# Shaping a minibinder against a Myxococcus CAP domain

A binder approaching a surface of mixed chemistry has to pay for the water it displaces. Nonpolar side chains need to be covered snugly, while buried polar groups need new hydrogen-bond partners. The site considered here, on a CAP domain-containing protein from an unclassified Myxococcus, poses both problems across its strand, loop and helix residues.

Target sequence: MKPDSSKSIKALIASEWAKEWVEAHNRVRASVVDAKPPLPKVVWSDELAQAARGWASQCKFAHDTCRVTPGFLSYVGQNLYMSASSDPNSKATTALVSQAVNGWGNERRFFPQSSINPFVFDAAYGHYTQLVWRKTTAIGCAVASCSSASQPLAVSHIMVCNYGPGGNMVGAKAY

Starting minibinder, 63 residues: MSEEDKELRNALVQLVKMGANGFVLVPKDGKKVELDLTEYPPDPSDEAIDKIIEDIRKKLEAQ

Modelled complex:
Amino acid sequence: MKPDSSKSIKALIASEWAKEWVEAHNRVRASVVDAKPPLPKVVWSDELAQAARGWASQCKFAHDTCRVTPGFLSYVGQNLYMSASSDPNSKATTALVSQAVNGWGNERRFFPQSSINPFVFDAAYGHYTQLVWRKTTAIGCAVASCSSASQPLAVSHIMVCNYGPGGNMVGAKAY
Amino acid sequence: MSEEDKELRNALVQLVKMGANGFVLVPKDGKKVELDLTEYPPDPSDEAIDKIIEDIRKKLEAQ
């Protein structure tokens, strides 16, 4: 008799991570008080997360240039975060979720109001503007812990979030 | 320059070139040091890396 997949320990852990990612994103989106109307909340997409997991597991800290995700006909955006540790026993915990989203969100300090509409892209704030992109409706994220000899330290925790529809469209209205 | 200092410098150069965000150093004899590398220029030059190393030393001394 197969156990119900909604009750498996792996499914419960995955659900807890998804909840942390969504809540962290929506906290930043809610903080944009000058957005009129308020930014809608994003929801989790298993399809975006599966793509993020496939990319993160390659242990390469680089953007995926071939982002094709079932269910999304438009551009899929991506944010990356890497935390490297000298501790060979370092493990990924959901504390990394807040670290990544806060790190991306702190770029707000560089985002000028004049770049909201029409949107002007700059790498200094591109992670933040994806977090708060009005037309983005779904996210899917994953974490991989990488400990090969090619890593700069003992372990690299690589976090990948995919966004559908993707943001940072030059000339559009960010929010 | 000590061998440990050279190894730390080499790791920081790689992390900065890759665009890594977080750095966690766990010394054998002390508490971990965490840095947000995004607070530094994306510059692997000796001068920029020296500043990161100095900030690490300050955090270690503050323990």

Nothing here was tested at the bench: every structure and every effect on binding is a model's prediction.

Each round makes one mutation in the binder and compares the result with the reference, meaning the best design so far. The first reference is the starting sequence, which the model cannot place reliably on the target.

## Round 1: A20->M

A20 lies in a binder loop and has no known partners, since the binder's placement is uncertain. The target is predicted to associate less readily with the A20->M variant than with the reference. The variant's placement is also unreliable, so contacts offer no explanation. A20 stays.

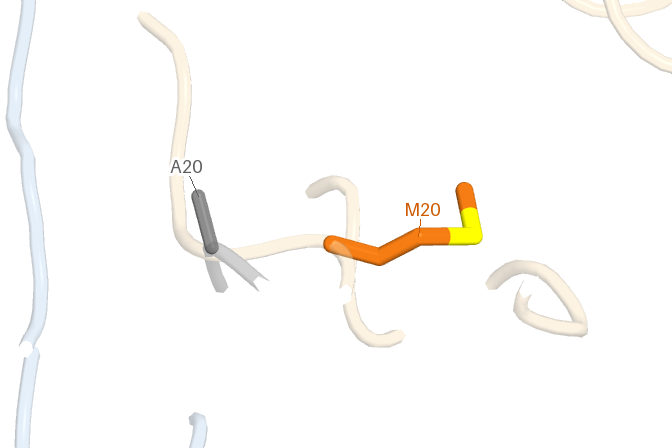
A20->M, with the old binder laid onto the new pose and no target residue near enough to draw; close-ups show old side chains in gray, new ones in orange and target residues in blue. Only one of the repeated predictions is pictured each time, with dashes for its possible hydrogen bonds; the description keeps to bonds found in a majority of the models.

## Round 2: A11->K

A11 belongs to the binder's first helix, and its contacts are likewise unknown. If A11->K goes ahead, the reference is expected to remain the better binder. Lysine adds length and charge, but with neither design settling convincingly on the target, the cause is unclear. The mutation is dropped.

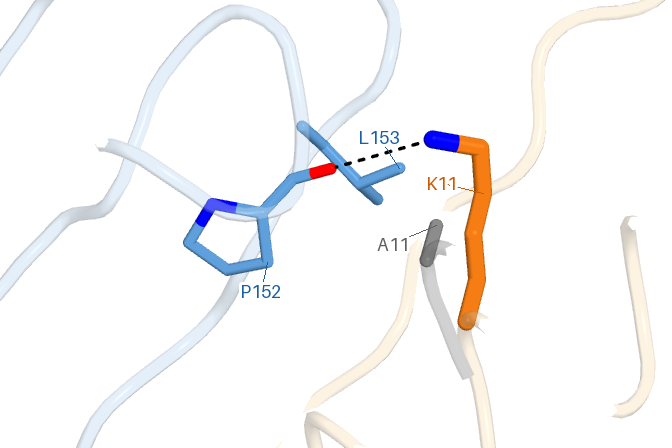
A11->K with target residues P152 and L153.

## Round 3: L25->Y

L25 sits in the binder's first strand, with no partners that can yet be assigned. L25->Y strengthens predicted binding, and the variant becomes the reference.

The model now places the binder on the target, with Y25 just grazing target S86. So light a touch hardly explains the gain. Tyrosine suits β-strands and may help hold this one in a useful shape.

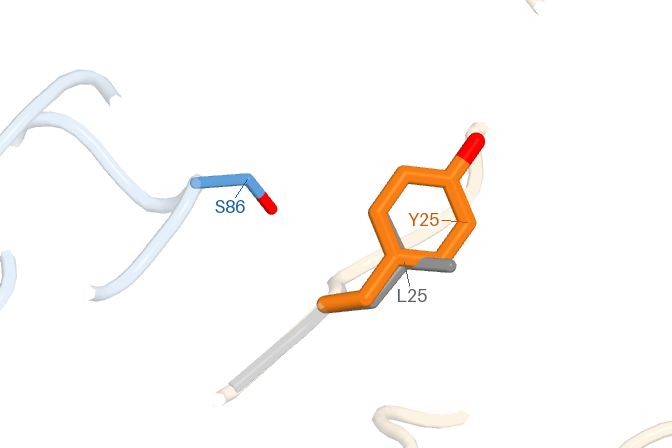
L25->Y with target residue S86.

## Round 4: E7->K

E7, in the binder's first helix, makes no lasting contact with the target. E7->K is computed to be favorable for binding and is carried forward alongside Y25.

K7 makes no lasting contact either. The charge reversal might act through longer-range electrostatics or on the helix itself, but the interface does not reveal why it helps.

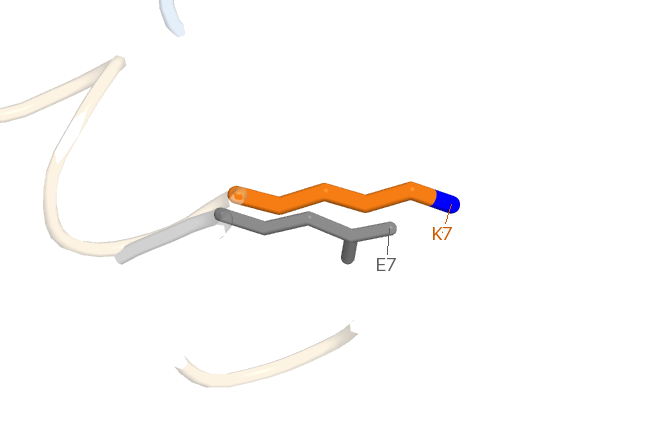
E7->K, with no target residue near enough to draw.

## Round 5: F23->G

F23, in the binder's first strand, rests against target L153. When F23->G is introduced, predicted binding is greatly weakened, so F23 stays.

G23 only brushes target S83 and A84, and the contact with L153 is gone. Removing the ring probably uncovers a nonpolar patch, and glycine's flexibility may also loosen the strand.

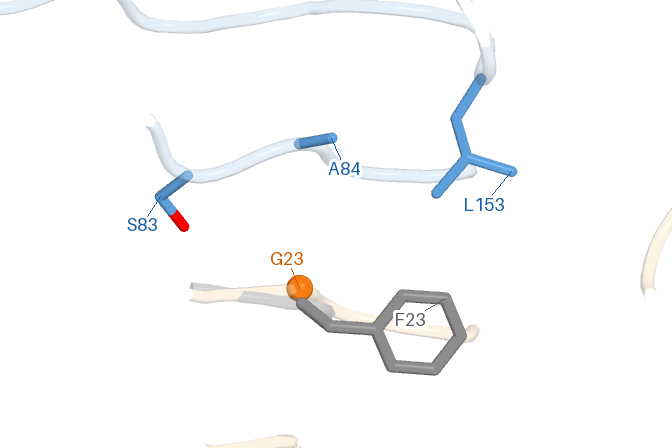
F23->G with target residues S83, A84 and L153.

## Round 6: Q14->G

Q14, in the binder's first helix, lies against target P152 and hydrogen-bonds to the backbone of target S150. The Q14->G variant is predicted to associate far less readily than the reference and is discarded.

The model can no longer place the binder with confidence. Glycine has no side chain for either contact and tends to destabilize helices, and both effects may contribute.

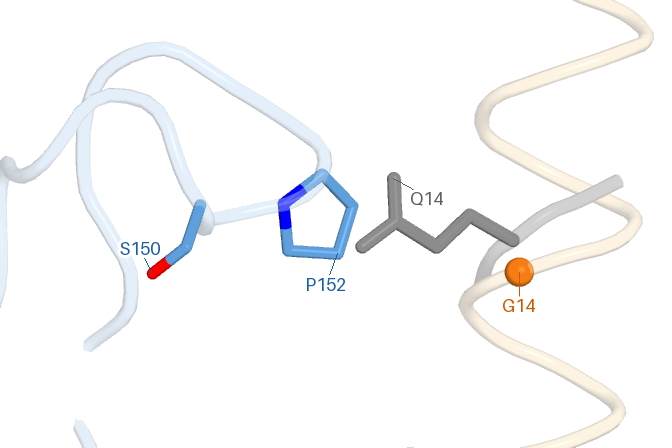
Q14->G with target residues S150 and P152.

## Round 7: A20->M

This mutation returns in a binder carrying K7 and Y25, where loop residue A20 nestles against target M82. With A20->M in place, the reference is expected to be the better binder by a wide margin, and it is retained.

The variant loses its well-defined position on the target. A likely reading is that the space beside M82 accommodates a methyl group but not methionine's long chain.

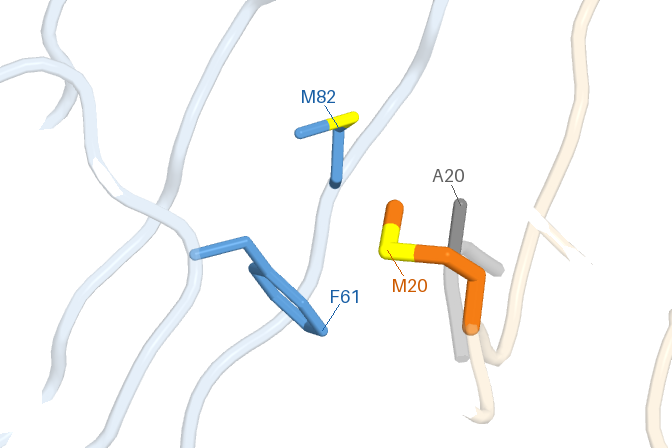
A20->M with target residues F61 and M82.

## Round 8: Q14->I

Binder Q14 touches target P152 and reaches the S150 backbone with its amide. Q14->I weakens modelled binding and is not kept.

I14 still meets P152, but its hydrocarbon side chain cannot form the hydrogen bond. Losing that polar group is a plausible cost, though isoleucine's branching near the backbone also suits a helix less well.

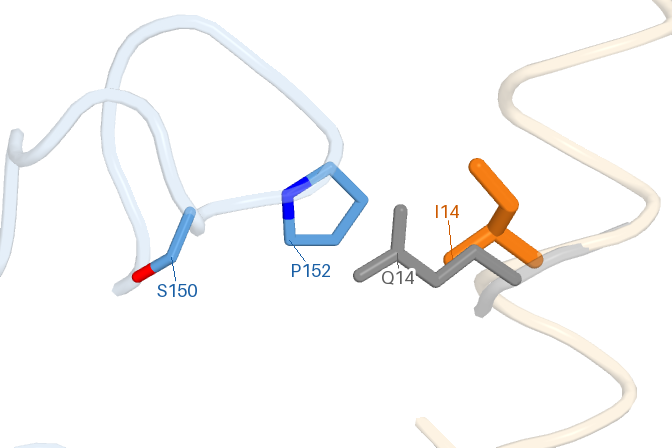
Q14->I with target residues S150 and P152.

## Round 9: Y25->L

Y25 makes only glancing contact with target S86, and this mutation restores the binder's original leucine. Y25->L is predicted to be unfavorable for binding, so tyrosine remains.

L25 grazes S86 in much the same way. The preference for tyrosine thus holds with K7 present, although the contacts still do not account for it.

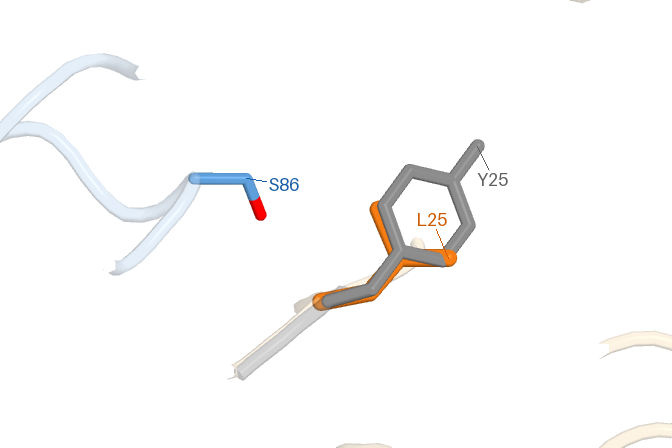
Y25->L with target residue S86.

## Round 10: E39->R

E39, in a binder loop, forms a salt bridge with R109 on a target helix. When E39->R enters the reference, computed binding is weakened, and the mutation is set aside.

R39 has no persistent contact with the target. An attractive pair has become two positive charges, which probably keep apart.

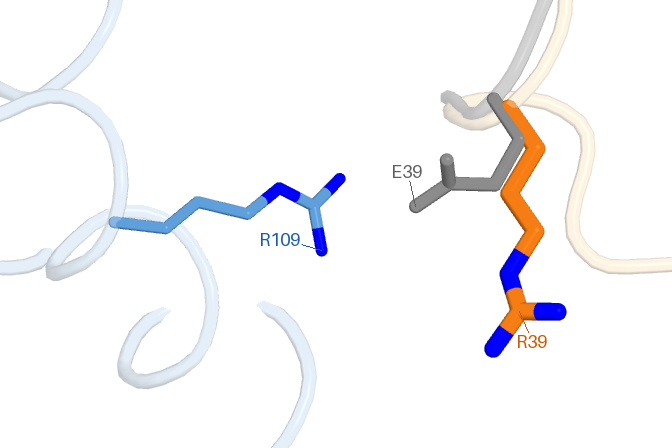
E39->R with target residue R109.

## Round 11: Q14->L

The reference still has Q14 against target P152, hydrogen-bonded to the S150 backbone. The target is expected to associate less readily with the Q14->L variant, so glutamine is retained.

Like isoleucine, L14 keeps the P152 contact and loses the hydrogen bond. Leucine is comfortable in helices, which makes the missing polar group a more likely shared cause than branching.

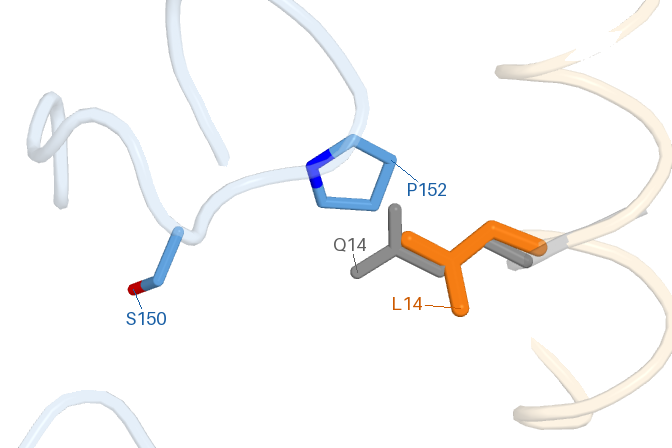
Q14->L with target residues S150 and P152.

## Round 12: L15->I

L15, in the binder's first helix, fits among target A84, P152 and L153. If L15->I goes ahead, the variant is predicted to fall far behind the reference. L15 is kept.

I15 touches target M82 and none of leucine's partners. The two side chains are isomers, so the loss probably reflects shape: moving the branch toward the backbone changes which space is filled.

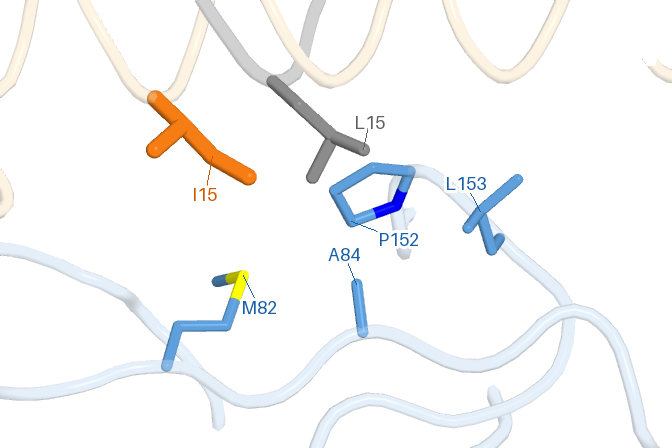
L15->I with target residues M82, A84, P152 and L153.

## Round 13: N21->T

N21, in the loop just before the binder's first strand, lies against target Y81. Both its backbone and its side chain hydrogen-bond to the backbone of target M82. N21->T sharply weakens predicted binding and is rejected.

No reliable binding arrangement emerges for the variant. Threonine is polar, but its shorter, branched side chain presumably cannot reproduce the geometry of asparagine's amide.

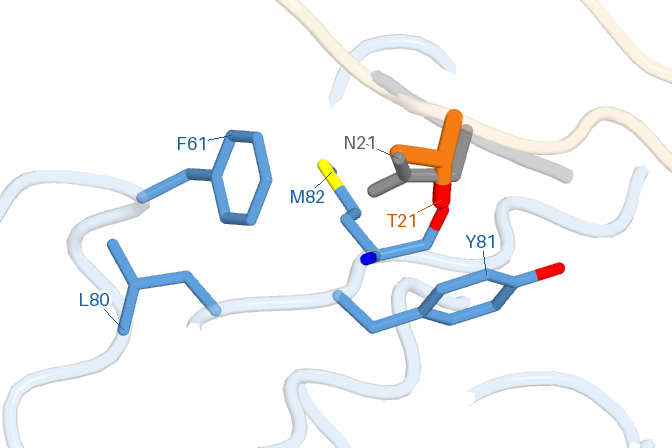
N21->T, with the variant laid onto the earlier design's pose, and target residues F61, L80, Y81 and M82.

## Round 14: E34->M

E34 lies in the binder's second strand and has no regular partner on the target. E34->M is modelled as unfavorable for binding, and E34 stays.

M34 makes only faint contact with target Q99. The contacts do not explain the loss, though a nonpolar side chain left largely in water would have little to offer.

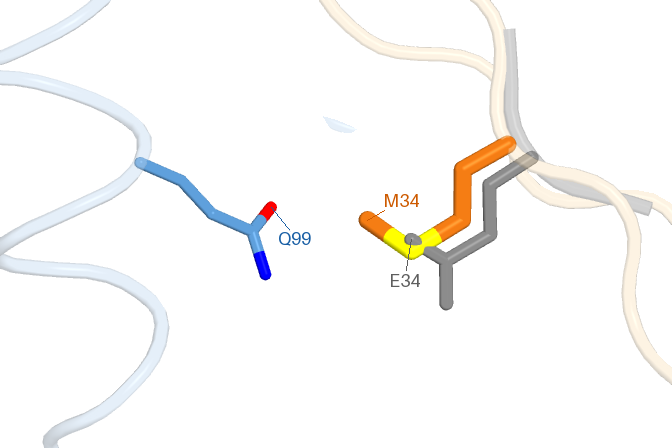
E34->M with target residue Q99.

## Round 15: N21->M

Binder N21 contacts target Y81 and holds the M82 backbone through both main chain and side chain. When N21->M is introduced, binding is predicted to be much weaker, so the reference stands.

M21 keeps the Y81 contact and the main-chain bond, and also reaches target G103 and W104. It cannot supply the side-chain hydrogen bond to M82, and the extra surface apparently does not compensate.

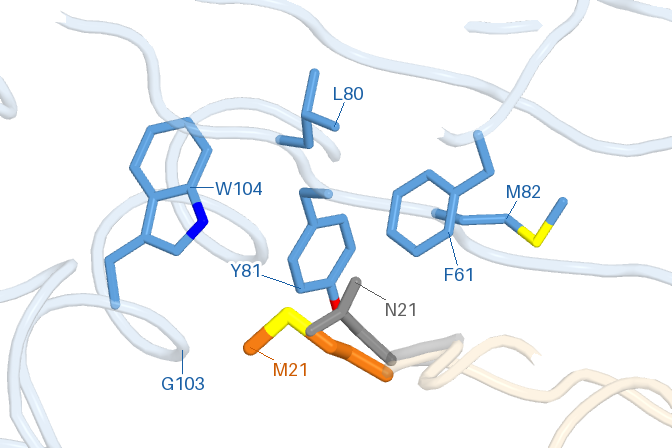
N21->M with target residues F61, L80, Y81, M82, G103 and W104.

## Round 16: G22->F

G22, in the binder's first strand, forms backbone hydrogen bonds with target M82 and A84. The G22->F variant is predicted to associate far more readily than the reference and takes its place, now carrying K7, F22 and Y25.

F22 preserves those bonds and lays its ring against target Y81, S83 and Q99. It probably covers surface that glycine left open, at no cost to the strand pairing. Replacing a flexible glycine may also stiffen the strand.

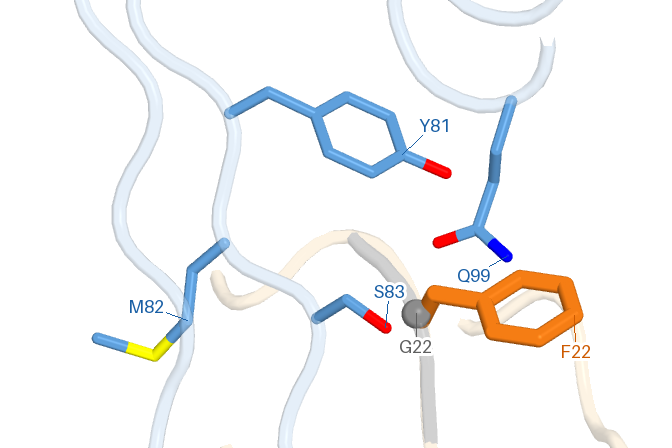
G22->F with target residues Y81, M82, S83 and Q99.

## Round 17: L15->Y

In the new reference, binder L15 still sits among target A84, P152 and L153. Should L15->Y go ahead, the reference is expected to bind better than the variant, so leucine stays.

Y15 retains A84 and P152, adds target M82 and hydrogen-bonds to target S156, while binder Y25 settles more closely against S86. Yet the L153 contact is lost, as it was with isoleucine. Leucine's fit to this nonpolar cluster seems worth more than the additions.

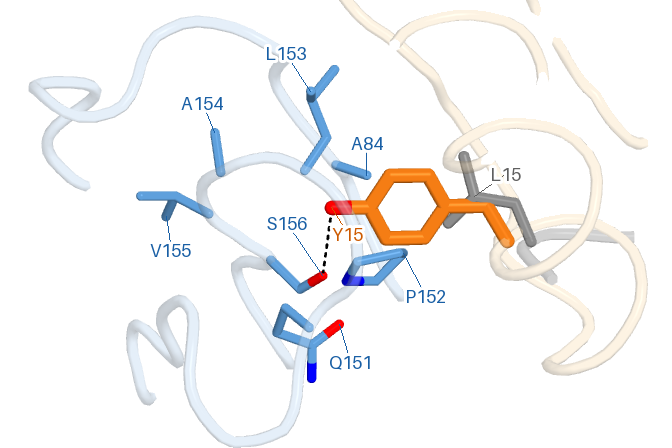
L15->Y with target residues A84, Q151, P152, L153, A154, V155 and S156.

## Round 18: Q14->H

With F22 present, binder Q14 touches target P152 but no longer shows the hydrogen bond to S150. Q14->H leaves predicted binding essentially as it is, and the reference keeps glutamine.

H14 leans on target Q151 instead, perhaps trading one contact for a comparable one. This fits a preference for a sizeable polar side chain, although the earlier substitutions here were made in a different reference.

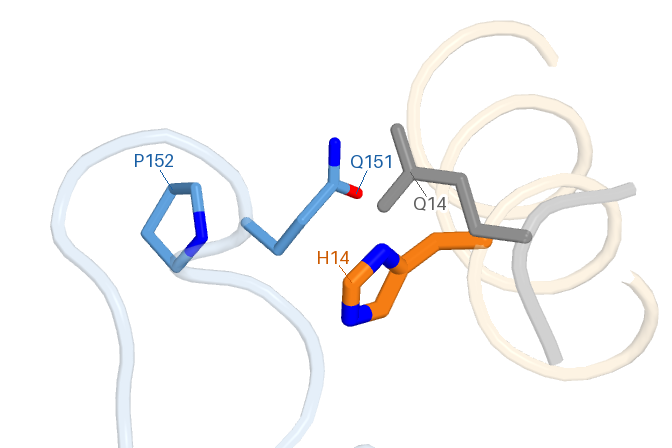
Q14->H with target residues Q151 and P152.

## Round 19: N21->R

Binder N21 retains its contact with target Y81 and its main-chain and side-chain bonds to M82. N21->R is computed to be strongly unfavorable for binding and is not adopted.

R21 keeps the Y81 contact and the main-chain bond. It gains a salt bridge with target E107 and hydrogen bonds to target H127 and the G103 backbone. Like methionine, however, it gives up the side-chain bond to M82. Asparagine's short, well-placed amide appears to matter more than what a longer chain can reach.

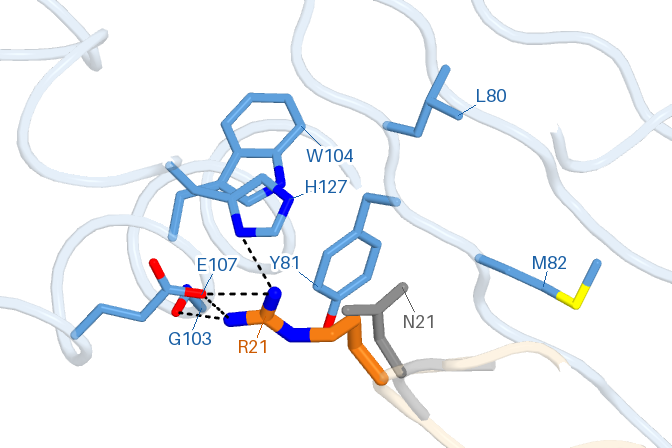
N21->R with target residues L80, Y81, M82, G103, W104, E107 and H127.

## The resulting design

The best design overall is the reference established in round 16, carrying E7->K, G22->F and L25->Y. It is predicted to bind far better than the starting sequence, and its interface is modelled with confidence.

Final sequence: MSEEDKKLRNALVQLVKMGANFFVYVPKDGKKVELDLTEYPPDPSDEAIDKIIEDIRKKLEAQ

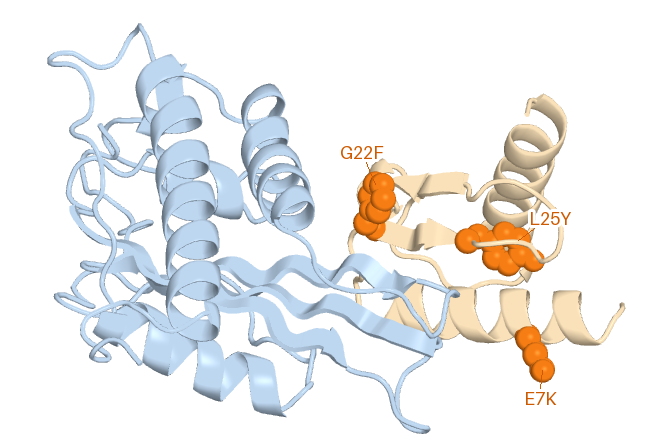
The whole final complex, with the target in pale blue, the binder in pale orange and the side chains that differ from the start as orange spheres.

## What this target wants from a binder

The predictions favor a binder that pairs backbone to backbone with the target from M82 to S86, through binder N21, F22 and V24, with V26 adding a hydrogen bond to S86. Along this stretch they favor asparagine at 21 for its bond to the M82 backbone, an aromatic ring at 22 against target Y81, S83 and Q99, and phenylalanine at 23 against A84 and L153. Just before it, small A20 suits the space beside M82.

The binder's first helix covers target P152 and L153 through A11, Q14, L15 and M18. Leucine is the preferred shape at 15, while polar glutamine or histidine serves at 14. Elsewhere, the predictions favor an acidic residue at 39 facing target R109, along with K7 and Y25 for reasons the contacts leave unclear.

They argue against glycine at 14, 22 or 23, aliphatic replacements at 14, methionine at 20 or 34, and a positive charge at 39. They also discourage trading the close fit of L15 or N21 for a longer side chain that merely reaches more of the target.